Side-chain changes in a minibinder against a Bacillales acetyltransferase

The target is an acetyltransferase (GNAT) domain-containing protein from Bacillales.

Target sequence: MKEIHGKKVMLKEATEKDIHETKVTKAEYHREWSDEGILPEVPSALIIEADQQLIGYVGAYWIDKNTNWLETGIVIYDSDYWNGGYGSEAYKLWIDYLFEATTLHRVGMSTWSGNDRMIKVAQKLGMKEEARIRRAREVDNRYYDAVKMGILREEWDGGS

Starting minibinder sequence: MNPTKRKEFGRLRYRFLQSIKELSKEEVEEKLEEFIEELREKGIEVDEDKLKRDFREIWRYNFR

All structures and shifts in affinity described here come from computation, not experiment.

The first variant makes three changes to the binder: Arg13His, Tyr14Glu and Asp54Asn. Arg13 forms a salt bridge with target Asp78, Tyr14 rests against target Tyr57 and Tyr77, and Asp54 hydrogen-bonds to target Ser79. Predicted affinity is much lower than for the starting design, and no reliable pose emerges. Placing a carboxylate between tyrosine rings may be costly, though any of the changes could be responsible.

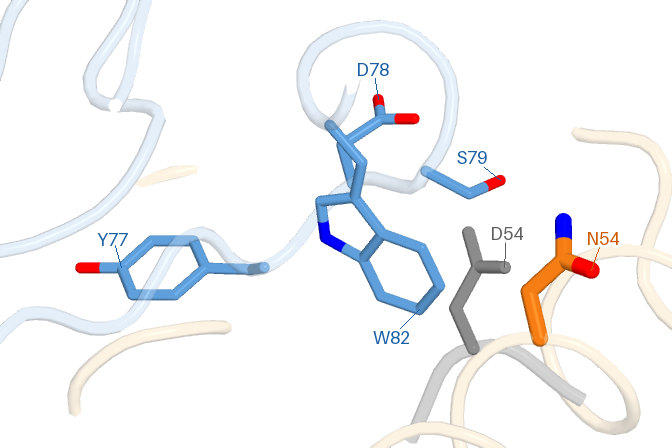
Asp54Asn, laid onto the earlier pose near target Asp78 and Ser79, with the old side chain gray, the new one orange and target residues blue. Only one of the repeated predictions is pictured each time, with dashes for its possible hydrogen bonds; some don't hold up in repeat predictions, and the text doesn't count them.

Variant 2 combines Arg11Asn and Leu12Trp. Arg11, in the first helix, forms salt bridges with target Asp18 and Glu21, while Leu12 has no lasting contact. The pair lowers predicted affinity. Asn11 only grazes the target and Trp12 finds no steady partner, so the likely cause is a side chain too short and neutral to engage the two acids.

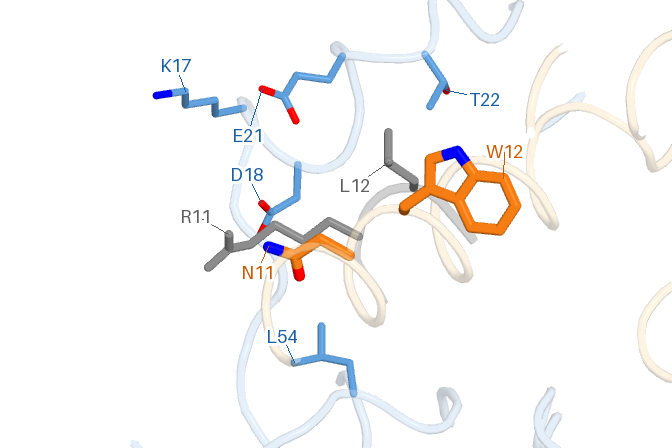
Arg11Asn and Leu12Trp, with target Asp18, Glu21 and Thr22.

In variant 3, Gly10Leu, Arg11Phe, Lys50Arg and Ile58Tyr come together. Gly10 lies near target Leu54, Arg11 has its salt bridges, Lys50 pairs with target Asp78 and Asp80, and Ile58 contacts target Tyr77 and Trp82. Predicted affinity is far lower, and the binder cannot be placed with confidence. Lost charge pairing and crowding by larger side chains are both plausible reasons.

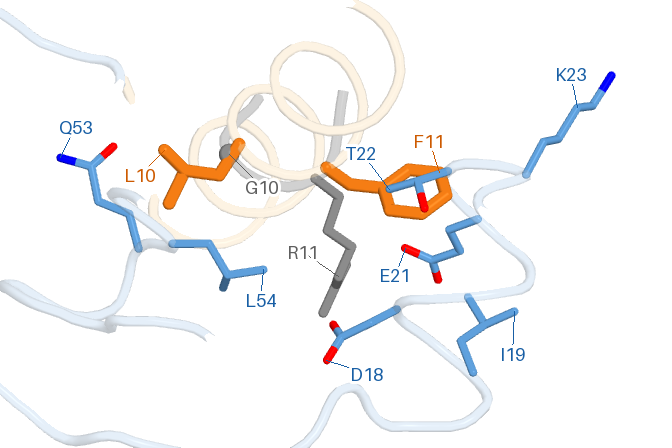
Arg11Phe and Gly10Leu, laid onto the earlier pose near target Asp18, Glu21 and Leu54.

Variant 4 carries Pro3Glu and Ile58Val. Pro3 brushes target Gln52, and Ile58, in the third helix, lies against target Tyr77 and Trp82. Predicted affinity is higher, making this the running best. Glu3 has no steady partner, and Val58 retains Tyr77 but leaves Trp82. The contacts do not explain the gain, although a smaller residue at 58 may let the helices settle more comfortably.

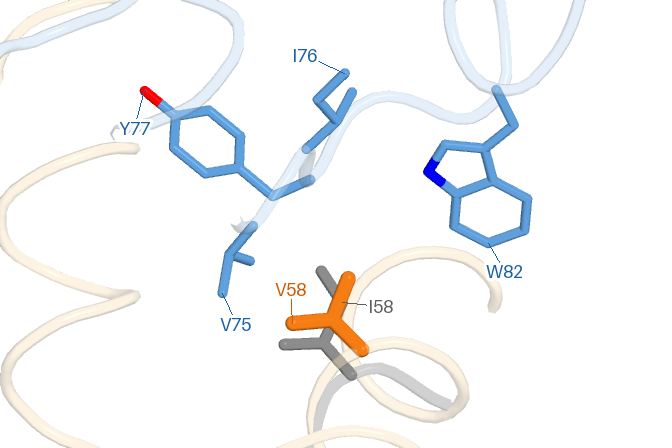
Ile58Val, with target Tyr77 and Trp82.

Next come Arg6Lys and Asn62Leu. Arg6 now only skims target Gln52, and Asn62, in the binder's tail, skims target Ile74 and Val75. This variant has much lower predicted affinity. Lys6 hydrogen-bonds to the backbone of target Asp51 and Leu62 meets target Val75, but binder Arg11 loses its bridge to target Glu21, and binder Leu17 and Lys21 lose interactions with target Tyr57. These distant losses may outweigh the local gains.

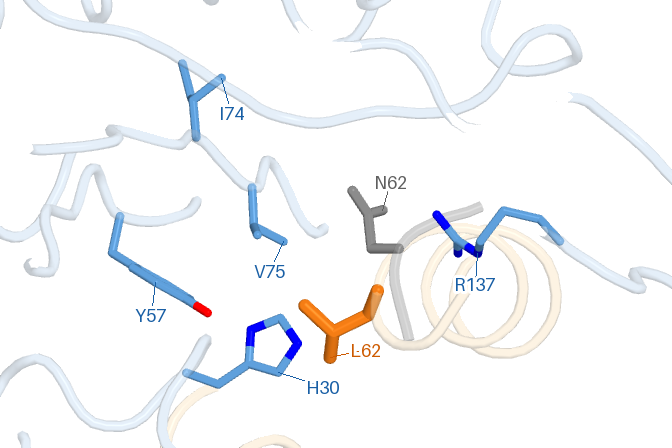
Asn62Leu, with target Ile74, Val75 and Arg137.

Variant 6 introduces Arg13Val, Leu17Val, Lys21Ala and Arg64Phe. Arg13 pairs with target Asp78, Leu17 contacts target Tyr57 and Tyr77, Lys21 hydrogen-bonds to that Tyr57, and Arg64 just reaches target Arg137. Predicted affinity is far lower, with no dependable pose. Shortening three residues along one helical face may remove too much contact at once.

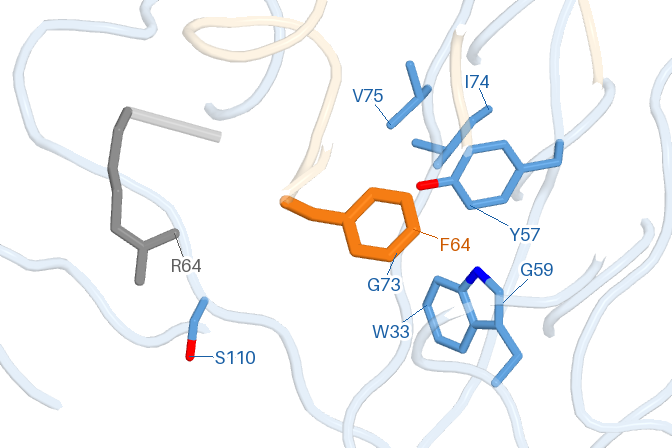
Arg64Phe, laid onto the earlier pose near target Trp33, Tyr57 and Val75.

Variant 7 pairs Tyr14Phe with the reversion Val58Ile. Tyr14 sits among target Tyr29, Ile47, Tyr57 and Tyr77, and Val58 also touches Tyr77. The result is lower predicted affinity. Phe14 keeps Tyr57 and Tyr77 but trades the other two for target Trp33, while Ile58 regains target Trp82. This fits a preference for valine at 58, although the missing hydroxyl at 14 may also matter.

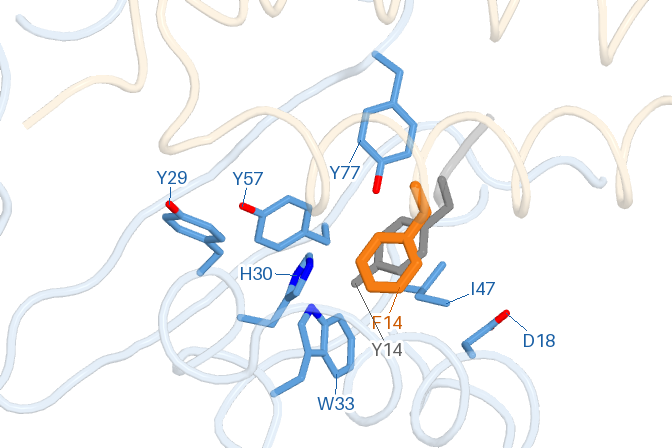
Tyr14Phe, with target Tyr29, Trp33, Tyr57 and Tyr77.

Leu12Phe, Leu17Phe, Asp54Asn and Arg60Leu make up variant 8. Leu12 grazes target Thr22, Leu17 spans target Tyr57 and Tyr77, Asp54 bonds to target Ser79, and Arg60 pairs with target Asp140. Predicted affinity comes out much lower. Asn54 preserves the Ser79 bonds, but Phe17 loses Tyr57, Leu60 cannot form a salt bridge, and binder Lys50 parts from target Asp78. Weaker charge pairing and a poor fit at 17 probably both contribute.

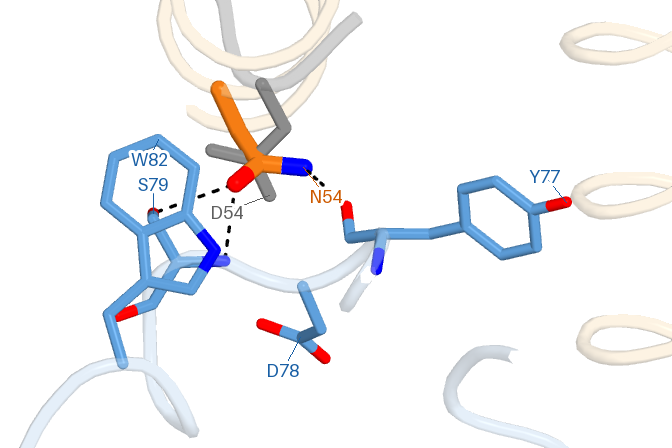
Asp54Asn, with target Tyr77, Asp78 and Ser79.

Variant 9 consists of Leu12Trp, Arg13Ile and Leu17Ile. Leu12 is peripheral, Arg13 engages target Leu54, Tyr77 and Asp78, and Leu17 touches target Tyr57 and Tyr77. Together the changes lower predicted affinity. The binder moves, leaving Ile13 on Tyr77 alone and Ile17 on Tyr57 alone, with Trp12 hardly involved. Binder Arg11 loses both salt bridges in the move, which may account for the decline.

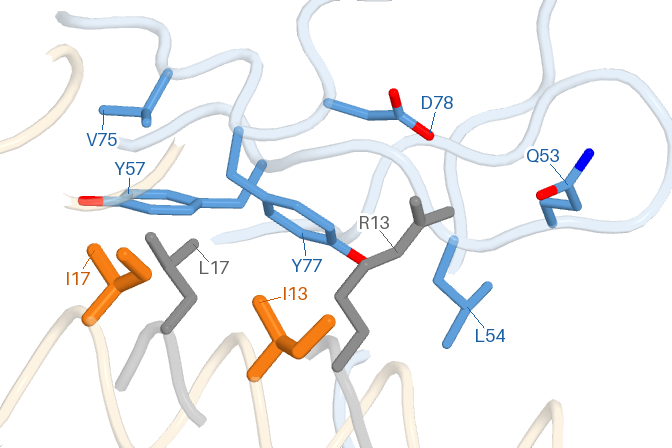
Arg13Ile and Leu17Ile, with target Tyr57, Tyr77 and Asp78.

In variant 10 the changes are Gln18Tyr, Arg60Tyr and Phe63Leu. Gln18 lightly touches target Tyr29 and its neighbors, Arg60 bridges to target Asp140, and Phe63 brushes target Tyr57 and Arg137. Predicted affinity is much lower, and the pose is uncertain. Tyrosine cannot supply the positive charge at 60 and may be too bulky at 18.

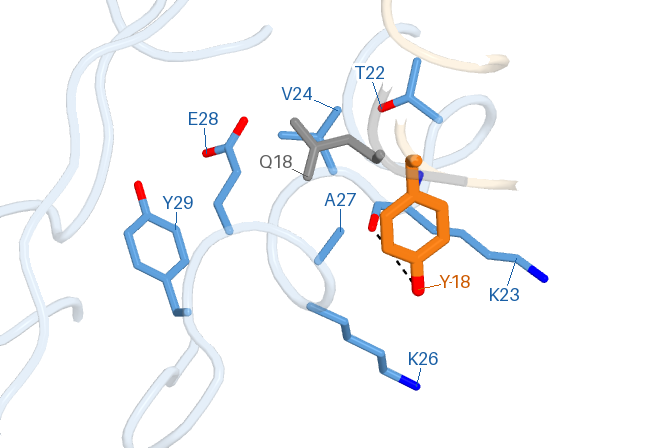
Gln18Tyr, with target Val24, Glu28 and Tyr29.

Variant 11 applies Lys21Arg, Glu22Ala and Val58Ala. Lys21 contacts target Glu32 and Tyr57, Glu22 forms a salt bridge with target Arg31, and Val58 leans on target Tyr77. Far lower predicted affinity follows, without a convincing pose. The alanines remove a charge and some hydrophobic bulk, either of which could be needed.

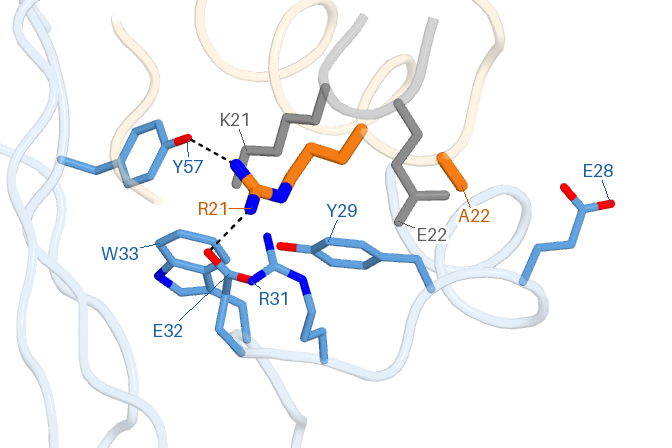
Lys21Arg and Glu22Ala, with target Arg31, Glu32 and Tyr57.

Variant 12 joins Leu17Ala to Lys50Arg. Leu17 lies across target Tyr57 and Tyr77, and Lys50 pairs with target Asp78 and Asp80. Predicted affinity is lower. Ala17 reaches only Tyr77, while Arg50 keeps Asp80 and bonds to target Ser79 but gives up Asp78. Alanine seems too small to cover both rings, and arginine appears an imperfect substitute for this lysine.

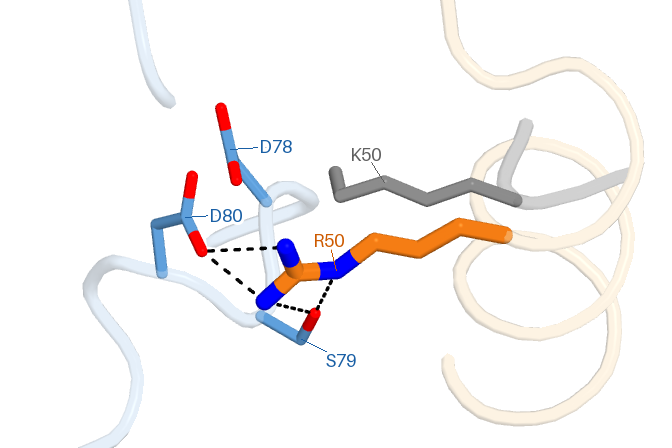
Lys50Arg, with target Asp78, Ser79 and Asp80.

Arg6Lys, Arg13Gln and Tyr61Asp define variant 13. Arg6 skims target Gln52, Arg13 contacts target Tyr77 and Asp78, and binder Tyr61 lies against target Trp112 and Asn115. Predicted affinity is higher, and all three changes enter the running best. In a shifted pose, Lys6 meets target Gln53, Gln13 stays on Tyr77, and Asp61 retains a backbone hydrogen bond to Trp112. Binder Gly10 and Tyr14 gain backbone hydrogen bonds to Tyr77, suggesting that a better-seated first helix offsets the lost salt bridges at 11 and 13.

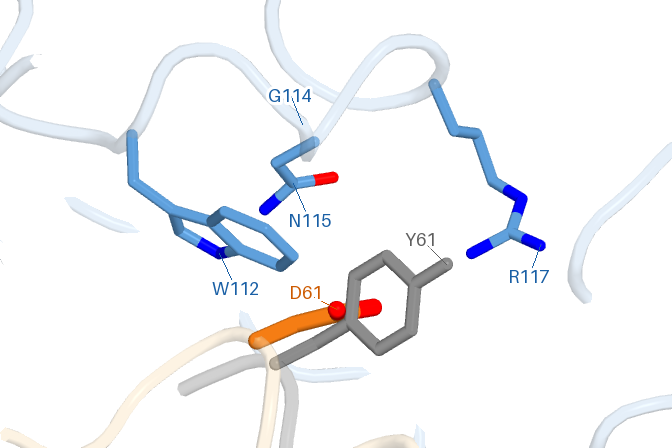
Tyr61Asp, with target Trp112, Asn115 and Arg117.

Variant 14 tests Thr4Glu and Lys7Gln. Thr4 has no regular partner, while Lys7 pairs with target Glu49 but also lies close to target Lys12. These changes give higher predicted affinity and are carried forward. Gln7 hydrogen-bonds to Lys12 and stays against target Leu54, whereas Glu4 makes no steady contact. Exchanging a repulsion for a hydrogen bond is a likely benefit, even at the price of a salt bridge.

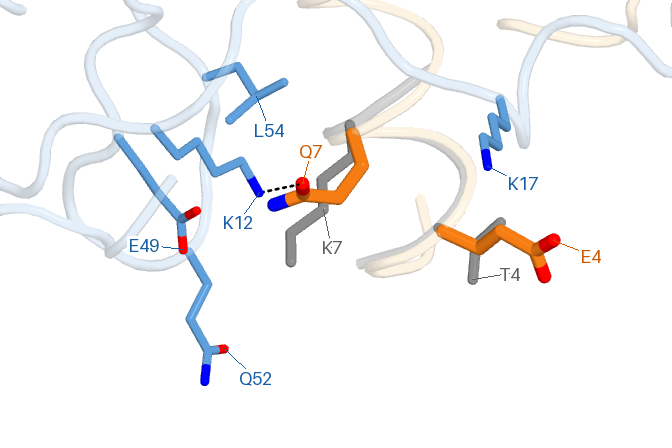
Lys7Gln and Thr4Glu, with target Lys12, Lys17 and Glu49.

Variant 15 brings Leu17Val, Glu57Gln, Asn62Leu and Phe63Pro. Leu17 contacts target Tyr57 and Tyr77, Glu57 rests on target Trp82, Asn62 touches target Val75, and Phe63 grazes Tyr57. Predicted affinity is higher, and this becomes the running best. Val17 and Gln57 keep their predecessors' partners, Leu62 makes only slight contact, and Pro63 meets target Tyr61. The binder shifts, restoring the bridge from its Arg11 to target Glu21, which may help. Leu17Val and Asn62Leu both appeared in poorer variants, so their value may depend on the accompanying changes.

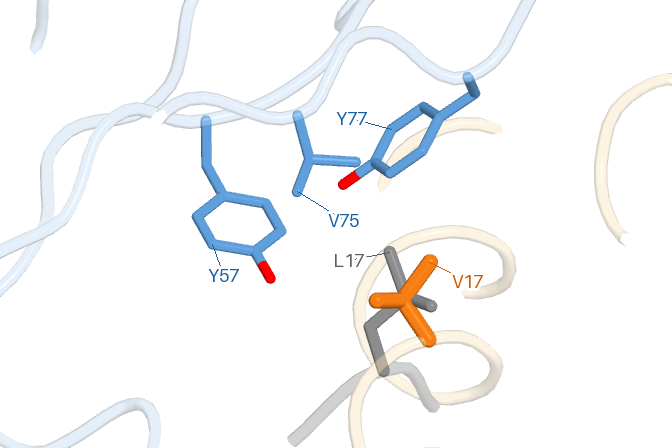
Leu17Val, with target Tyr57, Val75 and Tyr77.

Variant 16 makes the changes Gln13Val, Lys21Asp, Lys50Ala and Phe55Leu. Gln13 and Phe55 both touch target Tyr77, Lys21 now only brushes target Tyr57, and Lys50 engages target Asp78, Ser79 and Asp80. Predicted affinity is much lower. Val13 stays on Tyr77, but Leu55 scarcely reaches it, Asp21 adds little, and Ala50 loses all steady contact. Removing the lysine from this acidic patch is probably a major cost.

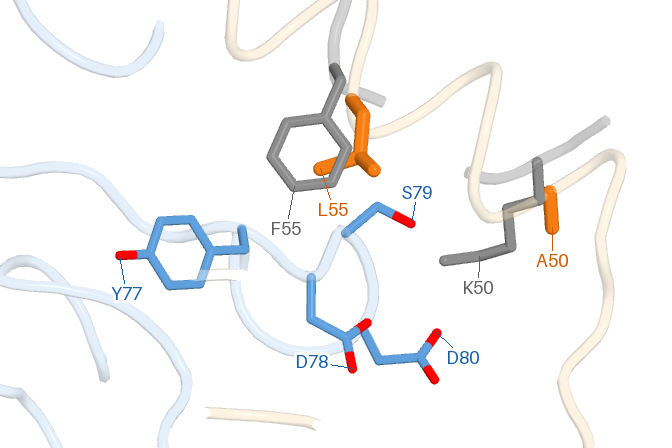
Lys50Ala and Phe55Leu, with target Tyr77, Asp78 and Asp80.

Variant 17 combines Val17Trp, Gln18Ile, Asp54Ala and Asp61Tyr. Val17 lies against target Tyr57 and Tyr77, while Gln18 hydrogen-bonds to Tyr57, Asp54 to target Ser79, and Asp61 to target Trp112 and Asn115. The variant has far lower predicted affinity and no trustworthy pose. It alters three hydrogen-bonding residues and puts a large ring where valine fitted, so several causes are possible.

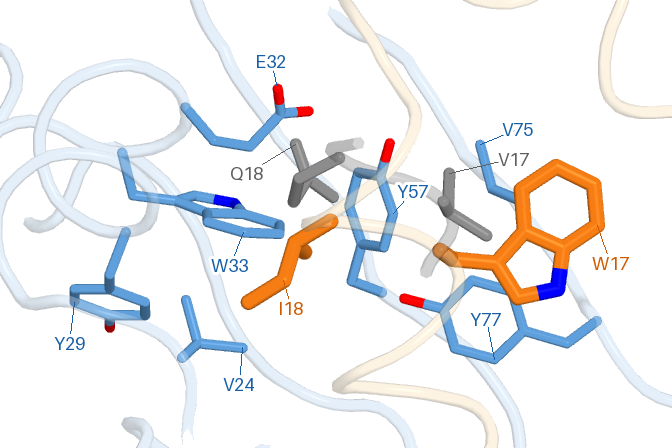
Gln18Ile and Val17Trp, with target Tyr29, Tyr57 and Tyr77.

Glu4Tyr and Gln13Tyr form variant 18. In the current pose, Glu4 makes a salt bridge with target Lys17, and Gln13 rests on target Tyr77. Much lower predicted affinity results. Tyr4 finds no partner, and although Tyr13 touches Tyr77, binder Phe55 no longer does. Binder Lys25 and Arg60 also lose interactions with target Asp140. The ring at 13 may displace Phe55, compounding the loss of charge at 4.

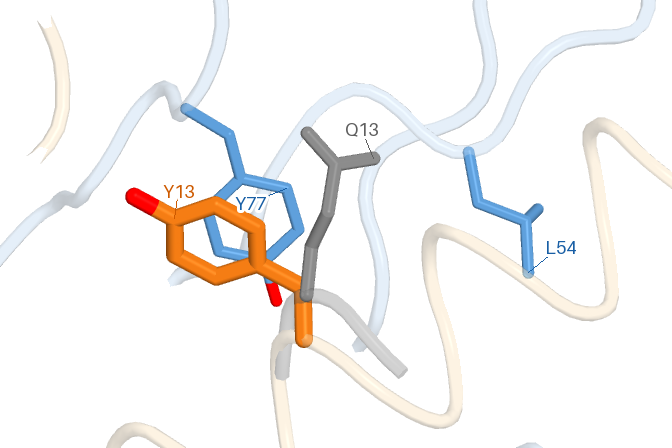
Gln13Tyr, with target Leu54 and Tyr77.

Variant 19 carries Val17His, Ser19Leu and Arg64Asp. Val17 touches target Tyr57 and Tyr77, Ser19 touches target Tyr29, and Arg64 lies against target Arg137 despite their like charges. Predicted affinity is lower. His17 keeps both tyrosines and Leu19 reaches target Val24 and Trp33, but Asp64 forms no salt bridge with Arg137. The larger residues may drive the accompanying shift in pose, which separates binder Arg11 from target Glu21 and Thr22.

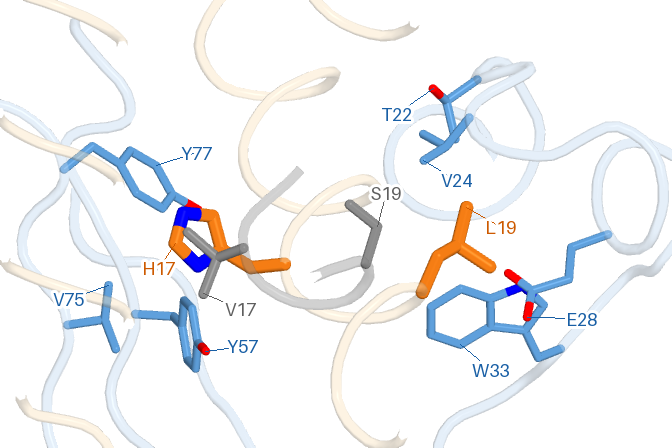
Val17His and Ser19Leu, with target Val24, Trp33, Tyr57 and Tyr77.

The best design overall is variant 15, which accumulates the changes of variants 4, 13 and 14. Its interface is confidently modelled, and its predicted affinity is much higher than that of the starting design.

Final minibinder sequence: MNEEKKQEFGRLQYRFVQSIKELSKEEVEEKLEEFIEELREKGIEVDEDKLKRDFRQVWRDLPR

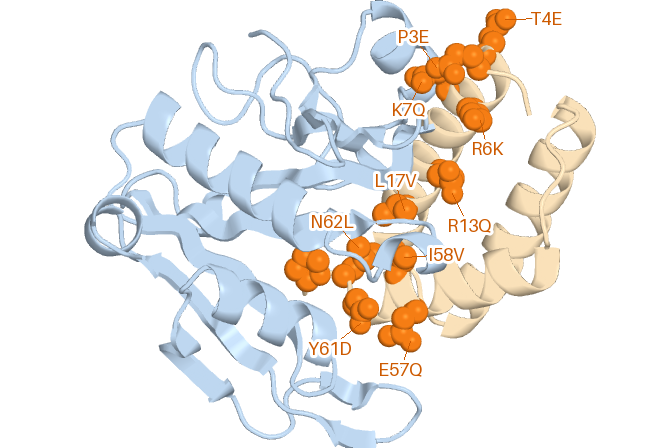
The final complex, with the target pale blue, the binder pale orange and side chains that differ from the start as orange spheres.

The predictions favor a binder that covers target Tyr57 and Tyr77 with tyrosine at 14, a compact hydrophobic residue at 17 and phenylalanine at 55, supported by glutamines at 13 and 18. Valine appears preferable to isoleucine at 58. Around this center, they favor matched charges: binder Arg11 for target Asp18 and Glu21, Lys50 for target Asp78 and Asp80, Arg60 for target Asp140, and Glu4 for target Lys17. Polar residues complete the interface, with binder Asp54 bonding to target Ser79, Asp61 to target Trp112 and Asn115, and neutral Gln7 avoiding repulsion from target Lys12.

Because changes always came in groups, these individual preferences remain inferences. The predictions argue against neutralizing positions 11, 50 or 60, placing large rings at 13 or 17, and accepting a new local contact that pulls the first helix away from its acidic partners.